# Reading the interface between a minibinder and a fungal lectin

The target is a lectin, a carbohydrate-binding protein, from the fungus Collybiopsis confluens. The site is a patch of strands and loops that offers a binder nonpolar side chains, charged groups and exposed backbone.

Target sequence: MNKSGFSGKYHIQNIQSGYFLHADKNIHSGDTLTTTPAPTTFDESYAFYIETVSGSLATFTSLNKTLVAGVGRGPIVQNAPIVWEWGQQLFQIISLAPGKGVYNIRMTSVDFYWYDNTAAGQPYRAVLLREGKNQNSDQTNWYITPVS

The binder is a helical minibinder of 67 residues that meets the site mainly through helices 1, 3 and 4.

Starting binder sequence: NNITDDEEKVFLKLLERIKDPVAKRAAKKYKATKDKKLLADMFRDLQRDVNDDPDLRKEFRKVLKSI

Modelled complex:
Amino acid sequence: MNKSGFSGKYHIQNIQSGYFLHADKNIHSGDTLTTTPAPTTFDESYAFYIETVSGSLATFTSLNKTLVAGVGRGPIVQNAPIVWEWGQQLFQIISLAPGKGVYNIRMTSVDFYWYDNTAAGQPYRAVLLREGKNQNSDQTNWYITPVS
Amino acid sequence: NNITDDEEKVFLKLLERIKDPVAKRAAKKYKATKDKKLLADMFRDLQRDVNDDPDLRKEFRKVLKSI
């Protein structure tokens, strides 16, 4: 094992954008995961369950526990969205610097990573997949920190 | 962009433990062929089936918590 496991509630912040993963309490299956600017006050909509299954493999669940982060039925390609879904998708959480709370979040079996990107005309960003051959950058780097 | 050793072990373990005929058949097929790309493809198909089938979803989640 090259890192401690995850268990419990976490804030997830993109290092490049500074935006935090955020889920409306009324998210639906198929909705794209999004990030928003840091709020004045952190509430439950910014906390997500992360559970290590084995090694680097983990799941991401909305705090209301009805939906999980996944990739839906679409192809795994550049800019494919990360979506809320009923199903189950394992992701790799890869530590970039031991003890620093900095990670990549990668698809299993293919070299694609979570990043966030502008959503036209919106105050939030969409969480999408970026192919690893375009090299890791702060766009694919995330702070993942325990809540409370 | 190959399936990692950790992924192979976890995918096979889940396929073997899930009480579902499709999952059992997938595990058997992987053991017979040792085709890691096939394993990854079959596991992704299972994850998509979990999205559409509430009973399979409950079983999958139960097994996930057990490993």

All structures and outcomes here are computed, and none has been checked by experiment. Each mutant is built from the baseline, the best design so far, and compared with it.

## 1. Positions 7, 57 and 67

What happens when the binder takes E to G at position 7, R to Q at position 57 and I to V at position 67?

The predicted effect is strongly negative. In the baseline, E7 on helix 1 forms a salt bridge with target R106 and hydrogen bonds with Q92 and S109. Binder R57 bonds to the backbone of target W86, and binder I67 rests against target V53. The mutant cannot be placed reliably, so its contacts are unknown, though glycine can supply none of glutamate's side-chain bonds.

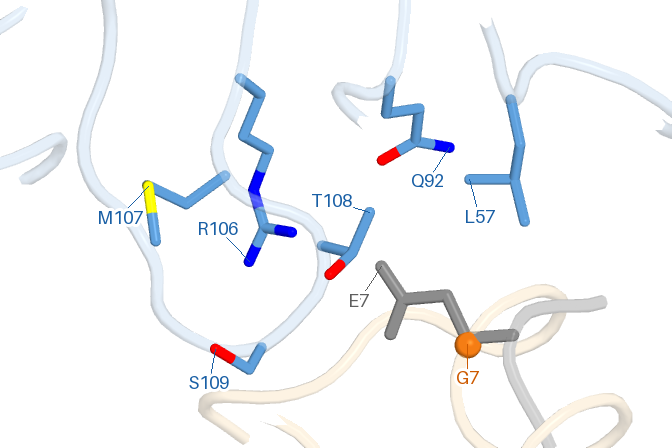
E to G at position 7 near target L57, Q92, R106 and S109, with the old side chain gray, the new one orange and target residues blue. In every panel, a dashed line is a polar contact in that particular model; a bond that most other predictions lack is treated as absent in the text.

## 2. Positions 7, 47 and 48

How does the binder fare with E to L at position 7, Q to R at position 47 and R to L at position 48?

It ranks far lower, again without a trustworthy placement. On the baseline's helix 3, Q47 bonds to the backbone of target L90, and R48 to that of target G74. Leucine side chains cannot form hydrogen bonds or salt bridges, so the changes at 7 and 48 may both be costly.

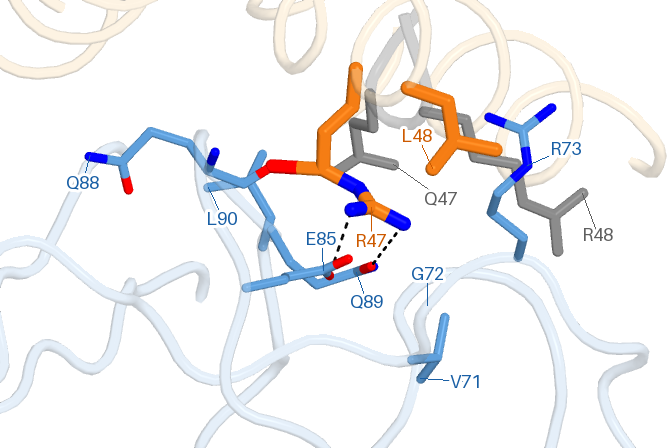
Q to R at position 47 and R to L at position 48, near target R73, Q89 and L90.

## 3. Positions 11, 44 and 47

What follows from F to Q at position 11, R to F at position 44 and Q to H at position 47?

The mutant is expected to reduce affinity sharply. Binder Q11 trades contact with target T108 for a hydrogen bond to S109. Binder F44 lies against target M107 and S109 but cannot keep arginine's bond to the T108 backbone. Binder H47 bonds to target E85 and Q89 instead of the L90 backbone. The new contacts apparently do not repay the lost ones.

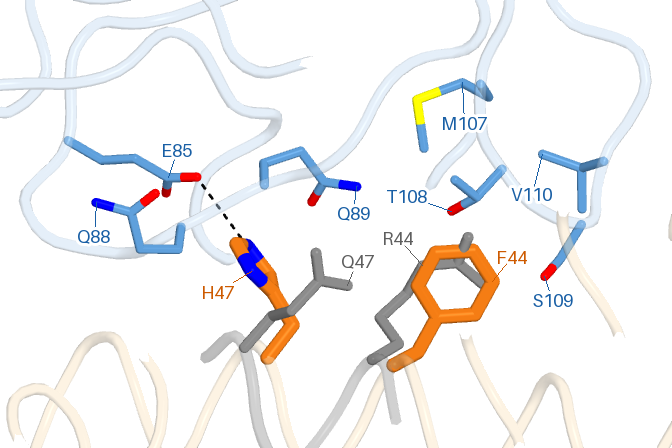
Q to H at position 47 and R to F at position 44, near target E85, Q89, M107 and S109.

## 4. Positions 7 and 52

What is the effect of E to H at position 7 with D to E at position 52?

The pair is predicted to weaken binding greatly. Binder H7 still lies against target L57 and T108 and bonds to the T108 backbone, but the salt bridge to R106 and bonds to Q92 and S109 disappear. Binder E52 keeps aspartate's salt bridge with target R73, making the lost charge at 7 the likelier cause.

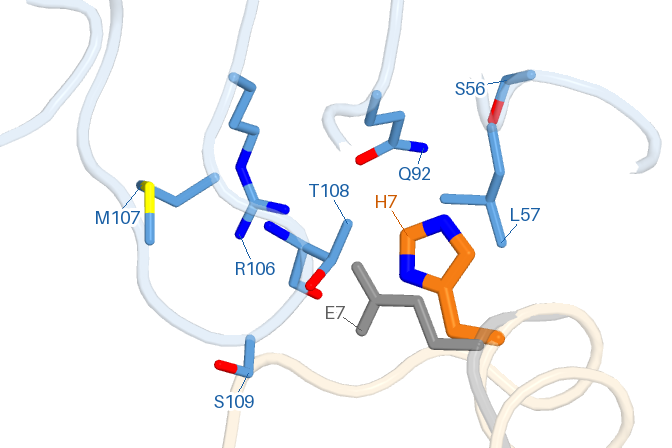
E to H at position 7, near target L57, Q92, R106 and T108.

## 5. Positions 4, 60 and 64

Where does a mutant with T to F at position 4, F to Y at position 60 and L to A at position 64 rank?

It ranks much lower. Binder F4 gains contact with target Q92, and binder Y60 sits against target Q88 as phenylalanine does. On helix 4, however, A64 only grazes target V53, whereas leucine covers V53 and Q88. Lost nonpolar bulk is a plausible cause.

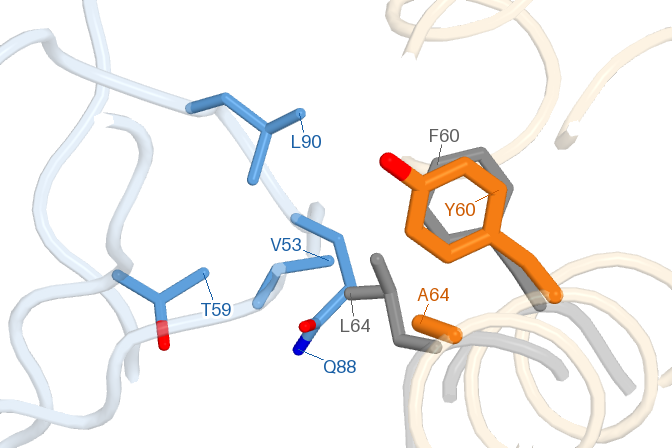
L to A at position 64 and F to Y at position 60, near target V53 and Q88.

## 6. Positions 51 and 64

What do N to H at position 51 and L to S at position 64 do?

Together they have a large negative predicted effect. The amide of binder N51 bonds to the target backbone at W86 and G87, while histidine keeps only the W86 bond. Binder S64 reaches target V53 but not Q88. Either loss could matter.

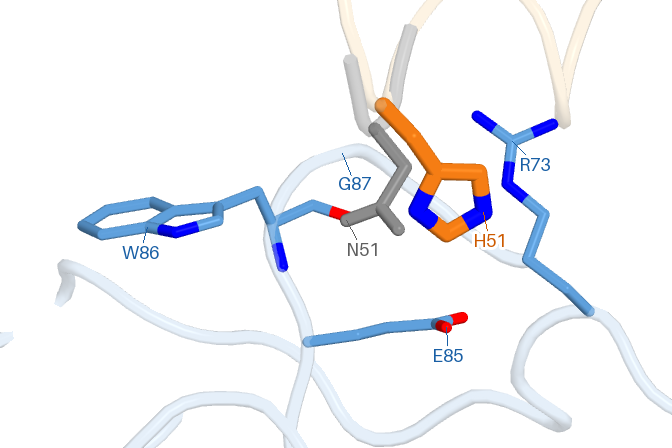
N to H at position 51, near target E85, W86 and G87.

## 7. Positions 1 and 6

How do N to Q at position 1 and D to E at position 6 affect the design?

They are expected to enhance affinity, and this mutant becomes the baseline. Binder D6 only brushes target L57, but the longer E6 lies against G55 and hydrogen-bonds to S56, including its backbone. Binder Q1 gives up asparagine's contact with target D111. The extra reach at 6 probably explains the gain, though it is not tested alone.

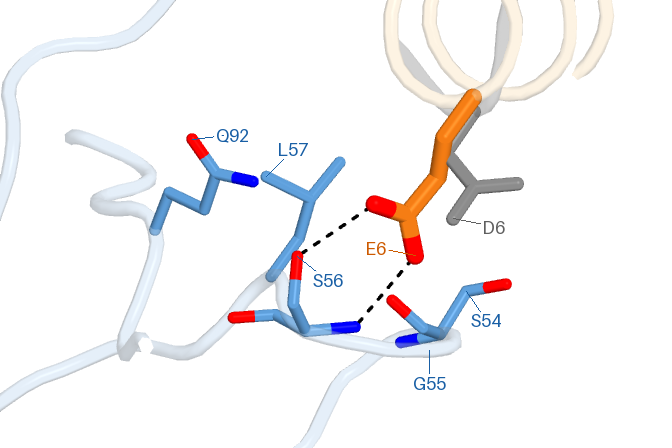
D to E at position 6, near target G55, S56 and L57.

## 8. Positions 1, 40 and 48

What comes of Q to E at position 1, A to Y at position 40 and R to H at position 48?

The mutant is predicted to weaken binding substantially. Binder E1 and Y40 both engage target S109, while binder H48 stays against target R73 but loses the bond to the G74 backbone. Elsewhere, binder E7 loses its salt bridge to target R106, and binder R44 its bond to target T108. This wider disturbance may outweigh the additions.

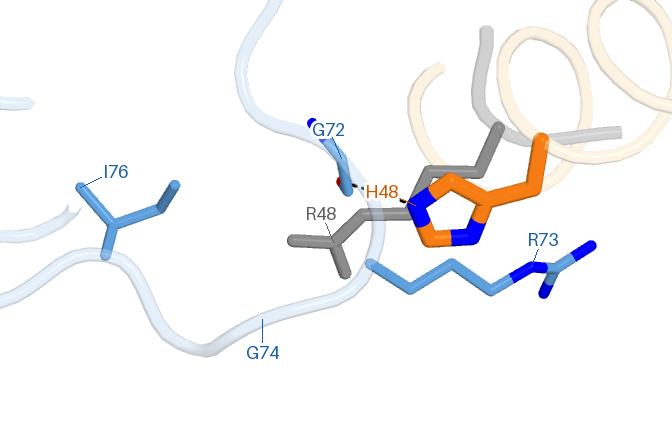
R to H at position 48, near target G72, R73 and G74.

## 9. Positions 50, 61 and 64

What results from V to S at position 50, R to K at position 61 and L to M at position 64?

This mutant ranks higher and is carried forward as the baseline. The hydroxyl of binder S50 replaces valine's contact with target G87 with a bond to the Q88 backbone. Long, flexible M64 keeps leucine's contacts and adds target T59 and L90. Binder K61 stays against target Q88 but drops the bond to W86. The gains at 50 and 64 could both contribute.

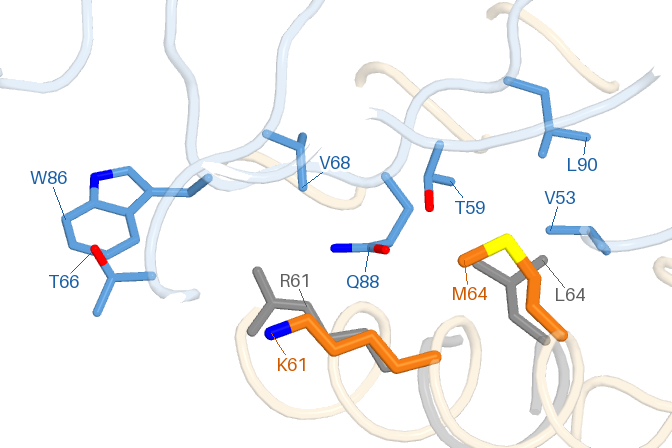
L to M at position 64 and R to K at position 61, near target V53, T59, Q88 and L90.

## 10. Positions 49 and 61

How does D to E at position 49 with K to R at position 61 compare?

It ranks about level, and the baseline stays. Binder E49 loses aspartate's salt bridge with target R73, while binder R61 lies against target Q88 just as lysine does. That bridge seems dispensable, and either basic residue appears acceptable at 61.

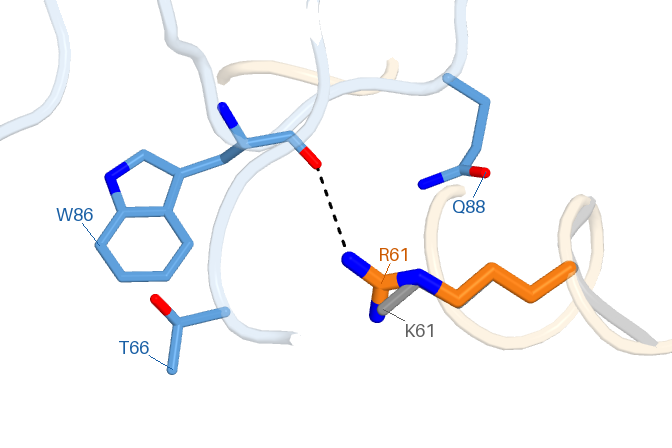
K to R at position 61, near target W86 and Q88.

## 11. Positions 7 and 52

What happens with E to K at position 7 and D to E at position 52?

Affinity is expected to fall steeply, and no dependable binding arrangement emerges. Binder K7 would bring a positive charge to target R106, replacing attraction with repulsion. The change at 52 preserves the negative charge that pairs with target R73, so position 7 is the stronger suspect.

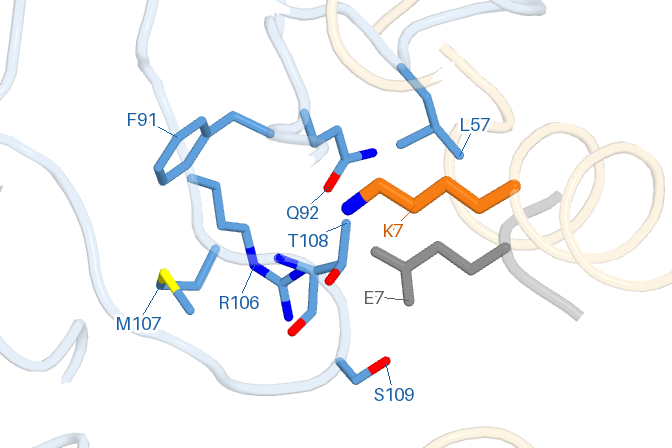
E to K at position 7, overlaid on the baseline's pose, near target L57, Q92, R106 and S109.

## 12. Positions 1, 3 and 60

What is the outcome of Q to D at position 1, I to S at position 3 and F to Q at position 60?

The predicted effect is heavily negative. Binder residues 1 and 3 have only slight target contact to lose, although neighboring N2 loses its backbone bond to target S109. Binder Q60 largely leaves target Q88, and binder S50 and R57 lose their bonds to that loop. The aromatic ring at 60 may help hold this region in place.

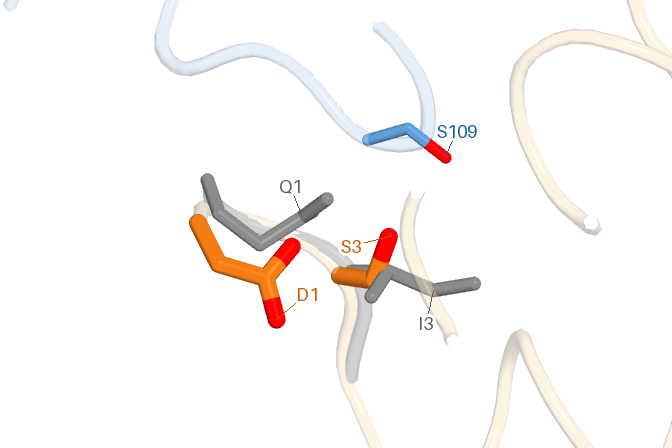
I to S at position 3 and Q to D at position 1, near target S109.

## 13. Positions 48, 51 and 67

How does the binder respond to R to H at position 48, N to Q at position 51 and I to M at position 67?

Predicted affinity is essentially unchanged, so the baseline is kept. Binder H48 loses arginine's bonds to the target backbone at G72 and G74. Binder Q51 leaves asparagine's bonds to target E85, W86 and G87 but bonds to G72 and R73, perhaps compensating. Binder M67 preserves contact with target V53.

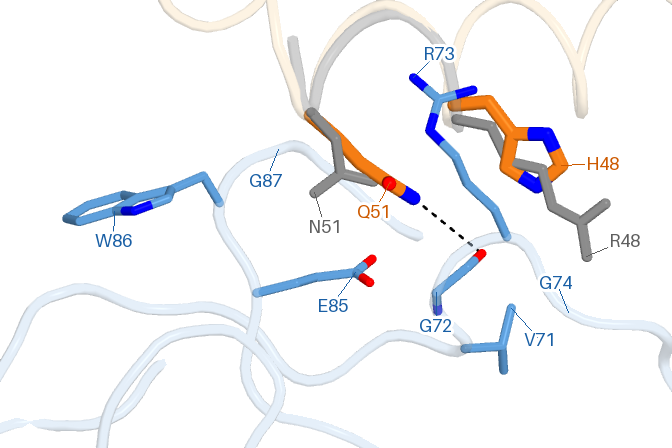
N to Q at position 51 and R to H at position 48, near target G72, R73, E85 and W86.

## 14. Positions 14 and 40

What do L to F at position 14 and A to L at position 40 bring?

The mutant ranks lower. Binder L40 makes fuller contact with target S109, while F14 loses leucine's faint contact with target L90. Binder F11 also leaves target T108, and binder R48 loses its bond to target G74. Added bulk may shift the helices.

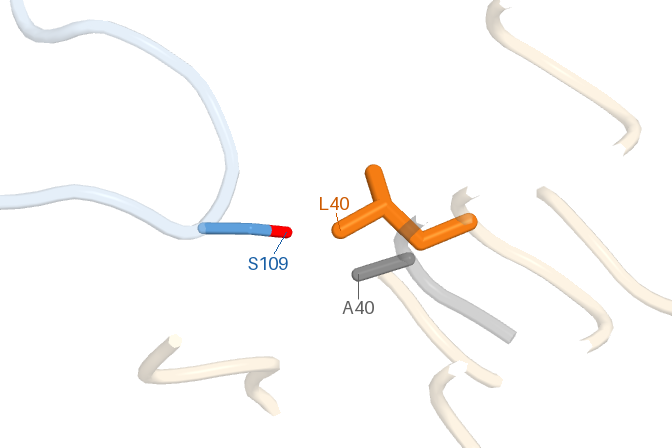
A to L at position 40, near target S109.

## 15. Positions 2, 49 and 64

What follows from N to G at position 2, D to Q at position 49 and M to P at position 64?

These mutations are predicted to weaken binding. Binder G2 loses the backbone bond to target S109, and uncharged Q49 loses the bridge to target R73. Binder P64 retains only V53 of methionine's target partners and may distort helix 4. Since mutant 10 tolerates losing that bridge, proline seems a likelier cause.

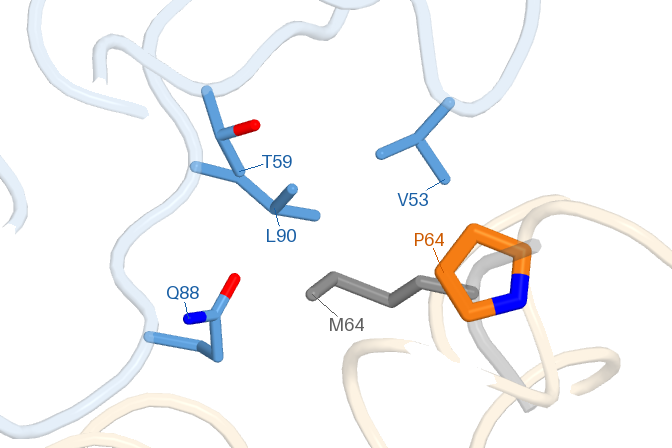
M to P at position 64, near target V53, T59, Q88 and L90.

## 16. Positions 48 and 57

Where do R to Q at position 48 and R to Y at position 57 leave the design?

It ranks far lower. Binder Q48 keeps its contacts with target G72 and R73 but loses G74. Binder Y57 moves from target W86 to G87 and Q88, and binder R44 and N51 lose bonds to the target backbone. Mutant 13 tolerates similar losses at 48, which points tentatively to the tyrosine.

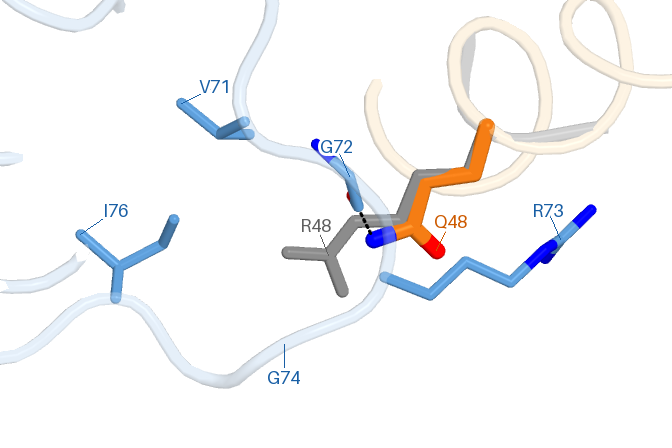
R to Q at position 48, near target G72, R73 and G74.

## 17. Positions 3, 61 and 67

What is the effect of I to A at position 3, K to E at position 61 and I to A at position 67?

They are expected to reduce affinity greatly. Binder A3 loses only a glancing contact with target S109, while E61 and A67 still meet target Q88 and V53, so local contacts explain little. Elsewhere, binder E7 loses its bridge to target R106, and binder N2 and M64 lose contacts, suggesting a broader shift.

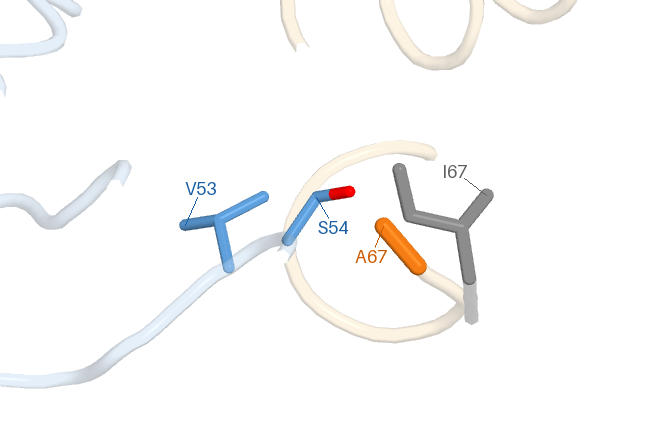
I to A at position 67, near target V53 and S54.

## What this target wants from a binder

The best design is mutant 9, which ranks far higher than the start and has a confidently predicted interface. It carries Q1, E6, S50, K61 and M64.

Final binder sequence: QNITDEEEKVFLKLLERIKDPVAKRAAKKYKATKDKKLLADMFRDLQRDSNDDPDLRKEFKKVMKSI

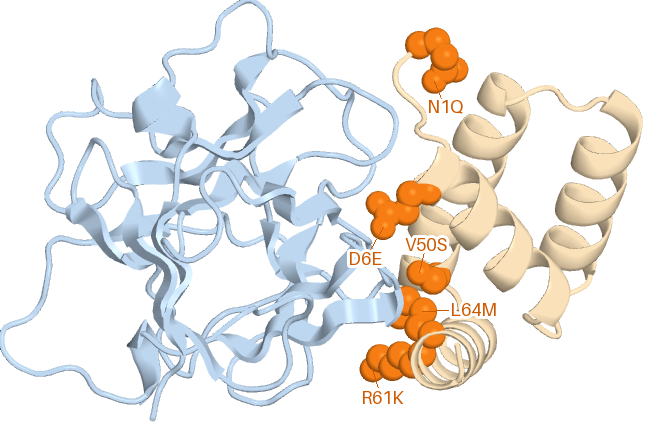
The final complex, with the target pale blue, the binder pale orange and side chains that differ from the start as orange spheres.

Because mutations come in groups, each positional preference is an inference. On helix 1, the predictions favor glutamate at 7, pairing with target R106 and bonding to S109; every mutant replacing it ranks far lower. They also favor glutamate at 6, long enough to reach target S56.

On helix 3, they favor polar side chains that bond to exposed target backbone: binder R44, Q47, R48, S50 and N51. Positions 48 and 51 allow some joint variation, and binder D52 supplies a negative charge for target R73.

On helix 4, they favor arginine at 57 beside target W86, phenylalanine at 60 and a basic residue at 61 against target Q88, and a long nonpolar side chain at 64 spanning target V53, T59 and L90. They argue against removing the charge at 7, placing small residues or proline at 64, and adding bulk at 40.